Scientist: What surface does this minibinder cover on the glycine cleavage system transcriptional repressor from Nevskiaceae? Here are the sequences.

Target: MSAQDSLLSISVLARARANIPLELFRAIRERGCEVEDCRIAPIGDRLAANLVVSGNWSALGRLETALPGIAQKLDLQVRFERCGPREQNPEFRPYAADVIAPQQPDLLVHLLEFFASQDVEVAEISTQKYASNYTGAEMCSVQMVLHVPVNQHPQALRESFMDLCDDLNADGMLDPIKT

Starting binder: GPIPQVSTRPILAEEGGPSGERYFYKKTMFYLRRHGVELPSEEVAKALAADLLRAVERSPDAELDAAFDAVLARHFPDDPAVRAAARLAVRGLR

Here is the predicted structure of the unmutated complex.
Amino acid sequence: MSAQDSLLSISVLARARANIPLELFRAIRERGCEVEDCRIAPIGDRLAANLVVSGNWSALGRLETALPGIAQKLDLQVRFERCGPREQNPEFRPYAADVIAPQQPDLLVHLLEFFASQDVEVAEISTQKYASNYTGAEMCSVQMVLHVPVNQHPQALRESFMDLCDDLNADGMLDPIKT
Amino acid sequence: GPIPQVSTRPILAEEGGPSGERYFYKKTMFYLRRHGVELPSEEVAKALAADLLRAVERSPDAELDAAFDAVLARHFPDDPAVRAAARLAVRGLR
Repeated sequence: MSAQDSLLSISVLARARANIPLELFRAIRERGCEVEDCRIAPIGDRLAANLVVSGNWSALGRLETALPGIAQKLDLQVRFERCGPREQNPEFRPYAADVIAPQQPDLLVHLLEFFASQDVEVAEISTQKYASNYTGAEMCSVQMVLHVPVNQHPQALRESFMDLCDDLNADGMLDPIKT
Repeated sequence: GPIPQVSTRPILAEEGGPSGERYFYKKTMFYLRRHGVELPSEEVAKALAADLLRAVERSPDAELDAAFDAVLARHFPDDPAVRAAARLAVRGLR
């Protein structure tokens, strides 16, 4: 087993109930493991959680053995596998992109294609659909966390991004994240 | 929750000139749309954004909210609901 597989990746999908995050973290901690990274959010009427967990070999083994029972007790769908730590790349600057547009096909595809064409990694995406309070129009709101290479020209990137938003009939902005 | 972003003034100083004006216009339109403020034409939108930009350029930080309020009162004299929504929107331009 390589040193890169010293962590445990856990993905959870469940019917949304308020106590699931607490019960999940308790079950992990009771077995001598620590949550190193997590993302938990509602997705429709479900709760989705993605975690990275650390512990010594025996603690991780106990957790792996227990996870099917935990899933049954809490009525969760759980998938897990050993993994390594995320590689750090200090050669980027974090940016946020925010976009509001009328609901349209392939909005996310166009945004993702643009950032891929610019060698910008999209680290996180969040979207919401809503009706405009004033017009009633169906709208889409997109928030992205981006990793922009340090050798990238932010002025040119922002100009190209604004051109894309114009083509999409969208309003968007692209600003560095305070860190 | 919201991702904390850099304030508008440092970006305007970095961009400068026509690029800064375009950036500010687009940021203005984003926040107005987020708060449900629709404008009747691009001409009206540009006039509003230009006045807000002048407020940013000419007002010290302590006076900026009042300067924004004055611009919004001029652009939305007879619509207090729209003016209230626009007031929330322009907080994003600080």

Colleague: It covers several strands bearing both hydrophobic and acidic side chains, nearby loops, and a largely acidic helix. Every structure and outcome here is computed, and none is measured in an experiment.

Scientist: The first round swaps the binder's E to S at position 14, in helix 1, and E to T at position 38, in a loop. What happens?

Colleague: Computed binding stays level, so the start remains the running best. Position 14 loses a backbone hydrogen bond with target Q155, and position 38 leaves target T135. Neither contact seems essential.

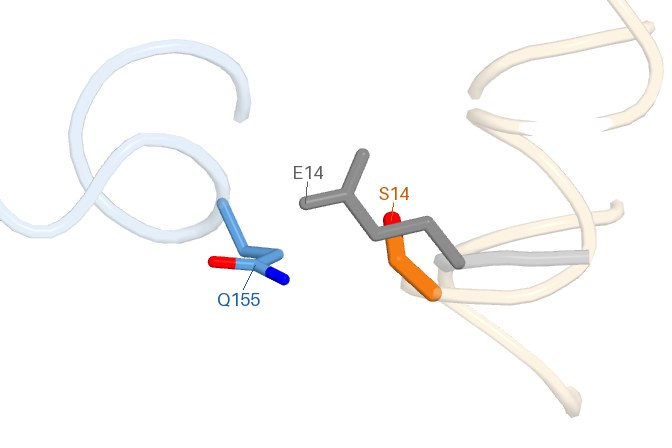
E to S at position 14 near target Q155, with the old side chain gray, the new one orange and target residues blue. Dashes in these pictures mark polar contacts in a single prediction; a bond that most other predictions lack is treated as absent in the text.

Scientist: What about I to R at position 11, in helix 1, with F to R at position 30, in helix 2?

Colleague: The calculation disfavors the pair. The isoleucine rests against target P176, and the phenylalanine against target D98, V99, I100, D171 and M173. The variant has no reliable placement, so its contacts are unknown.

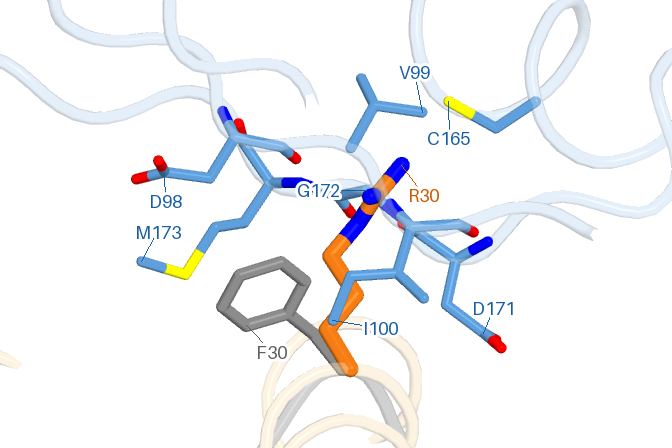
F to R at position 30, overlaid on the earlier pose near target I100 and M173.

Scientist: And F to R at position 30 alone?

Colleague: Computed binding goes down, again without a dependable pose. Despite the nearby aspartates, this patch apparently suits a hydrophobic ring better than a flexible, charged chain.

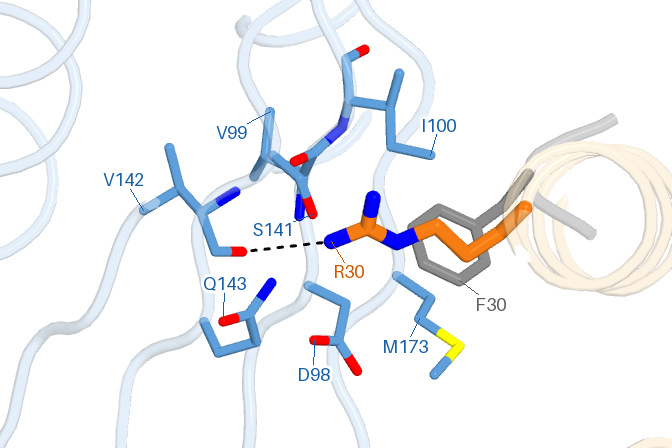
F to R at position 30 near target D98, I100 and M173.

Scientist: In helix 2, how about R to N at position 33 and H to Y at position 35?

Colleague: The modelled interaction is about as strong, and neither swap is kept. Position 33 loses its contacts, including a salt bridge to target D171, and position 35 stops grazing target Y134. The binder shifts, loosening its R22 from the acidic helix while gaining contacts with target K178, Y95 and P154, which may compensate.

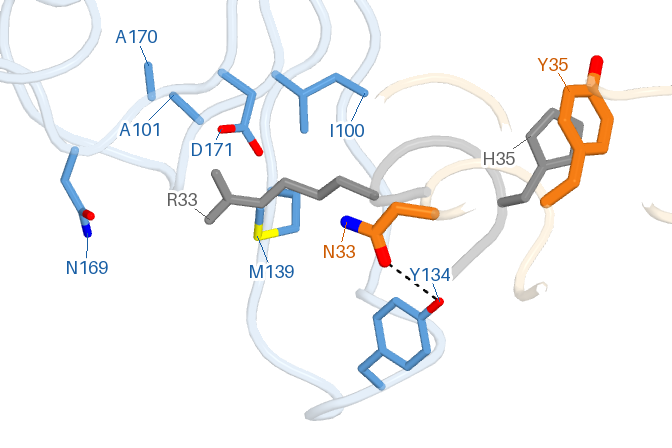
R to N at position 33 and H to Y at position 35 near target I100, Y134 and D171.

Scientist: What does P to Q at position 4, in the opening loop, do?

Colleague: The modelled interface improves, making this the running best. Proline only brushes target I177 and K178, whereas glutamine lies against K178, and their backbones hydrogen-bond. Proline lacks an amide hydrogen and restricts the backbone, so replacing it may permit this pairing.

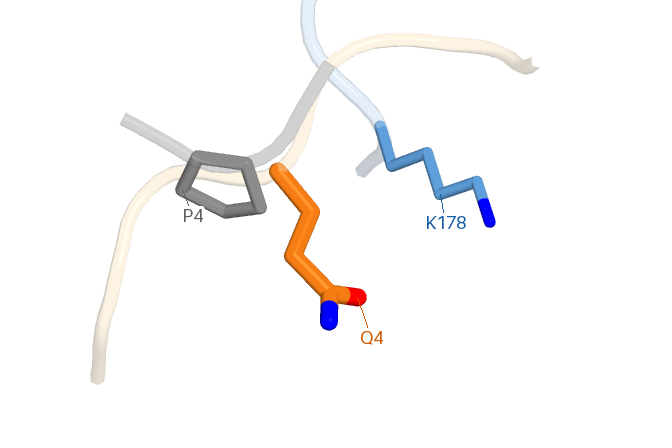
P to Q at position 4 beside target K178.

Scientist: And E to S at position 38?

Colleague: The calculation has no real preference, so glutamate stays. The loop trades contact with target T135 for its neighbor Y134.

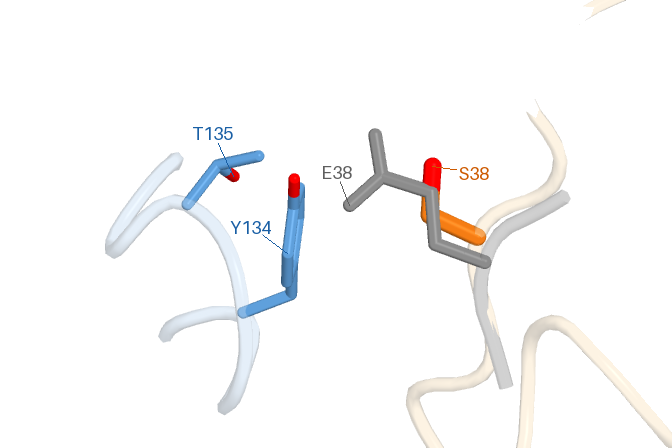
E to S at position 38 near target Y134 and T135.

Scientist: Back in helix 2, what of K to L at position 26 with R to M at position 34?

Colleague: That design is far less likely to bind, by the model, and its pose is uncertain. The lysine touches target M162 and pairs with D166, while the arginine leans on target I100. Removing positive charges facing an acidic surface may be costly, but the swaps' effects can't be separated.

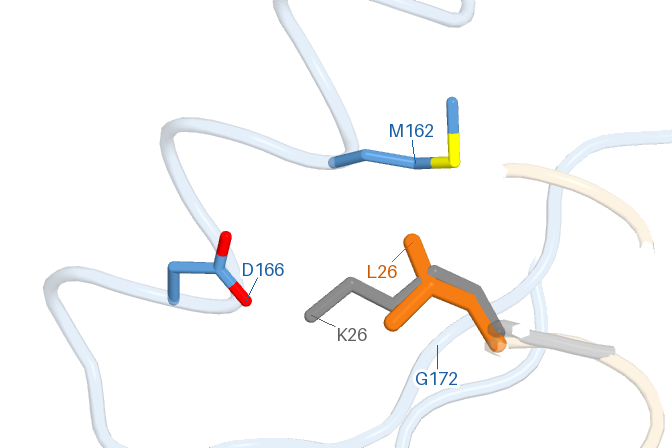
K to L at position 26, overlaid on the earlier pose near target M162 and D166.

Scientist: How about V to E at position 6, in the opening loop, with R to F at position 34?

Colleague: The modelled interaction gets weaker. Beforehand, the valine sits against target P176, their backbones hydrogen-bonded, and the arginine meets target I100. With no trustworthy pose afterward, the cause stays open.

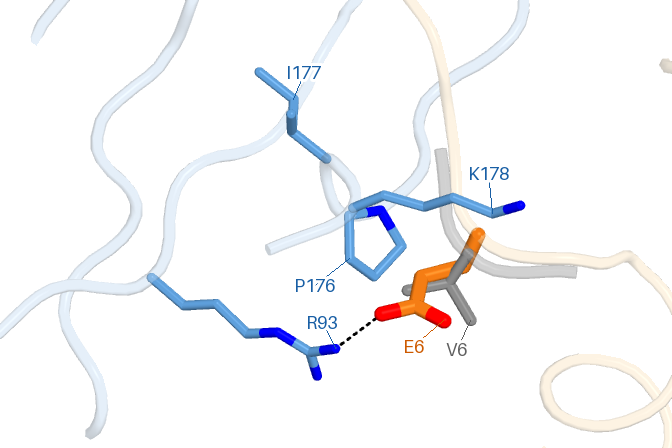
V to E at position 6 near target P176, I177 and K178.

Scientist: What about S to V at loop position 7 and R to I at position 22, in helix 2?

Colleague: Computed binding drops, and the variant can't be placed reliably. The serine only skims target K178, but the arginine forms salt bridges with target E159, D163 and D166 and touches M162. Isoleucine cannot pair with those acids, making it the likelier cause.

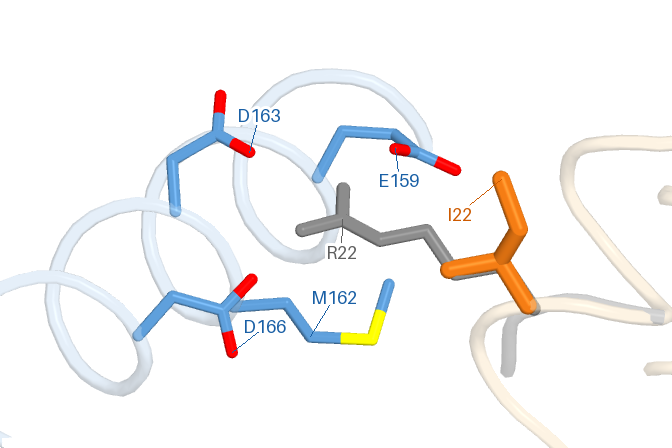
R to I at position 22, overlaid on the earlier pose near target E159, D163 and D166.

Scientist: And R to F at position 33 with G to Y at position 36, just past helix 2?

Colleague: The calculation strongly disfavors them and settles on no clear pose. Phenylalanine cannot keep the salt bridge to target D171, but the asparagine variant loses that too and holds level. Added bulk, or losing a flexible glycine near target Y134, may matter more.

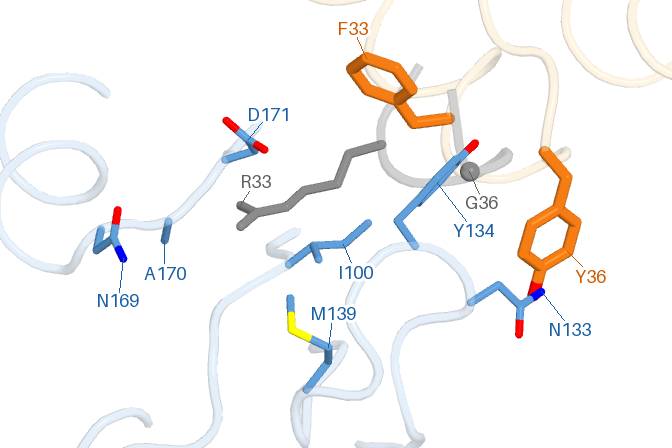
R to F at position 33 and G to Y at position 36 near target I100, Y134 and D171.

Scientist: What comes of Q to R at position 4?

Colleague: The modelled interface deteriorates, so glutamine stays. The new contacts are uncertain, though arginine might repel target K178, which glutamine lies against. Simply avoiding proline seems insufficient.

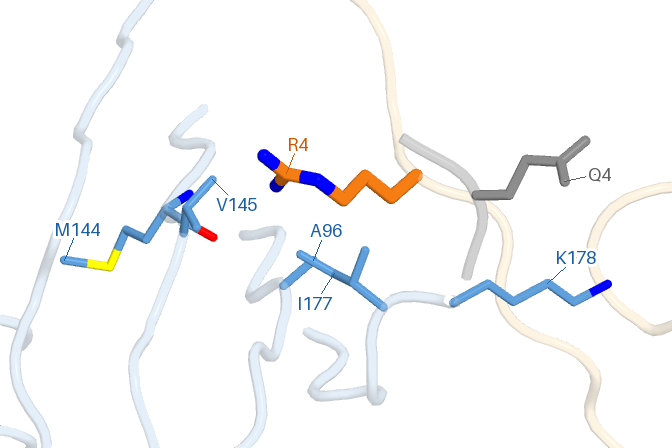
Q to R at position 4, overlaid on the earlier pose near target I177 and K178.

Scientist: And V to I at position 44, in helix 3?

Colleague: Computed binding is essentially unchanged, and valine stays. Neither side chain makes lasting contact with the target.

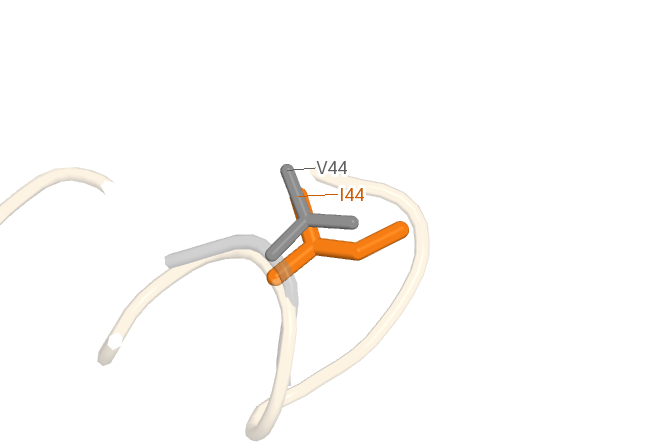
V to I at position 44, with no target residue close enough to draw.

Scientist: This round pairs Q to Y at position 5, in the opening loop, with H to F at position 35. How does it fare?

Colleague: The modelled interaction gets much stronger, and both swaps join the running best. Tyrosine keeps glutamine's contacts with target A96 and D175 and its hydrogen bond to D98, while also reaching M173 and I177. Binder I3 and V6 gain contacts with target A96 and I177, respectively. The phenylalanine has no steady partner, so tyrosine's broad ring probably explains the gain, though no round isolates it.

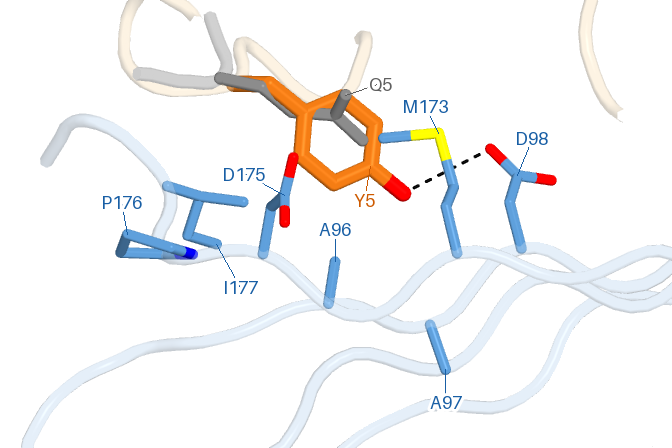
Q to Y at position 5 near target A96, D98, M173 and I177.

Scientist: What about V to E at position 6, now with E to V at position 15, in helix 1?

Colleague: Computed binding goes up, and both are carried forward. Position 6 keeps its backbone bond and packing and adds target K178, a complementary charge. Position 15 still touches target Q155, giving up a salt bridge with R158 but escaping possible repulsion from E159. Either swap could help, and the earlier setback with this glutamate may reflect its partner swap or the different background.

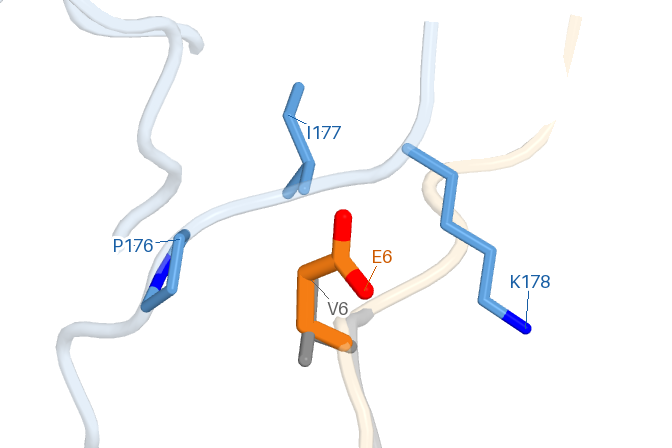
V to E at position 6 beside target P176, I177 and K178.

Scientist: And E to I at position 38?

Colleague: The modelled interface holds steady, as does the running best. Both side chains rest on target Y134, suggesting that charge matters little here.

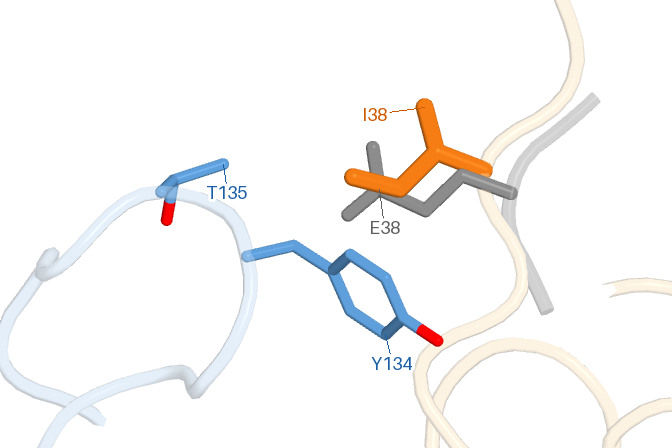
E to I at position 38 near target Y134 and T135.

Scientist: How about I to V at position 11 with R to I at position 22?

Colleague: By the model, this is less likely to bind. Valine still meets target P176, but position 22 loses its hold on the acidic helix. Binder K26 also loses its salt bridge to target D166, and contacts at positions 33 and 38 slip. The missing arginine is again the main suspect.

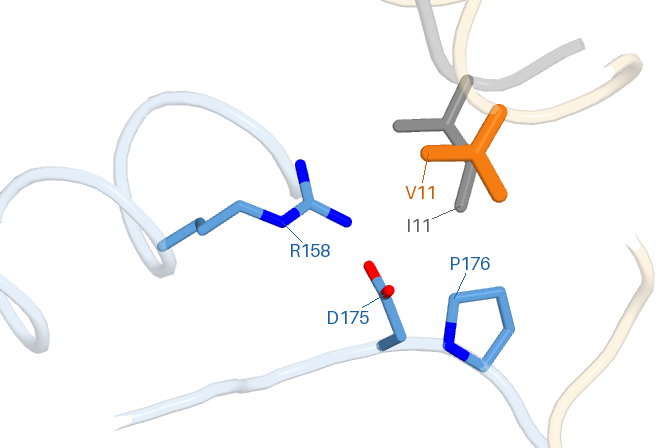
I to V at position 11 near target R158, D175 and P176.

Scientist: And I to Y at position 11 with E to T at position 38?

Colleague: Computed binding falls sharply. Tyrosine still touches target P176, threonine only grazes target Y134, and binder E6 loses target K178. These small changes don't explain so large a drop. The threonine is tolerated in the first round, so tyrosine's bulk may be responsible.

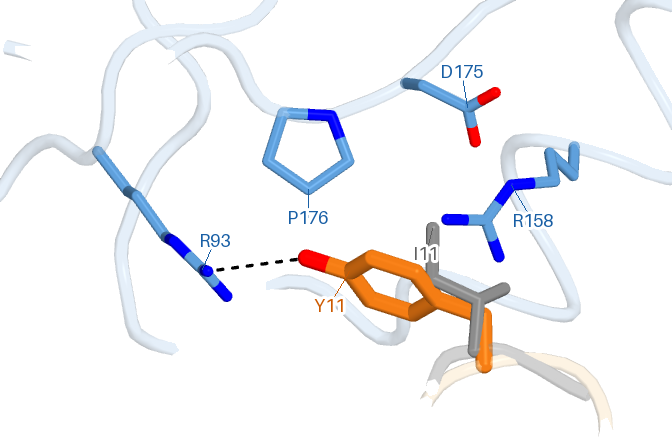
I to Y at position 11 near target R93, R158 and P176.

Scientist: Which design comes out best overall?

Colleague: The one with binder Q4, Y5, E6, V15 and F35. The calculation favors it far above the start, and its interface is confidently predicted.

Final binder: GPIQYESTRPILAEVGGPSGERYFYKKTMFYLRRFGVELPSEEVAKALAADLLRAVERSPDAELDAAFDAVLARHFPDDPAVRAAARLAVRGLR

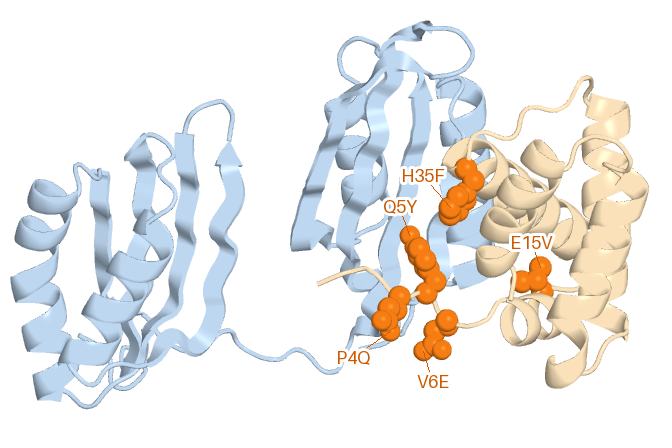
The final complex, with the target pale blue, the binder pale orange and side chains that differ from the start as orange spheres.

Scientist: So what does this target want from a binder?

Colleague: The predictions favor an opening loop whose backbone pairs with target P176 and K178, with glutamine at position 4, a hydrogen-bonding aromatic at 5, and glutamate at 6 alongside valine at 15. They favor phenylalanine at position 30 against target I100 and M173 and, judging from paired swaps, positive side chains at 22 and 26 facing the acidic helix. Binder Y23 and K27 engage target D175, though neither is varied, while positions 38 and 44 look tolerant.

The calculations argue against arginine at position 4 or 30. Less certainly, they also discourage a bulky ring at 11, aromatics at 33 and 36 together, and removing the positive charge at 22, 26 or 34.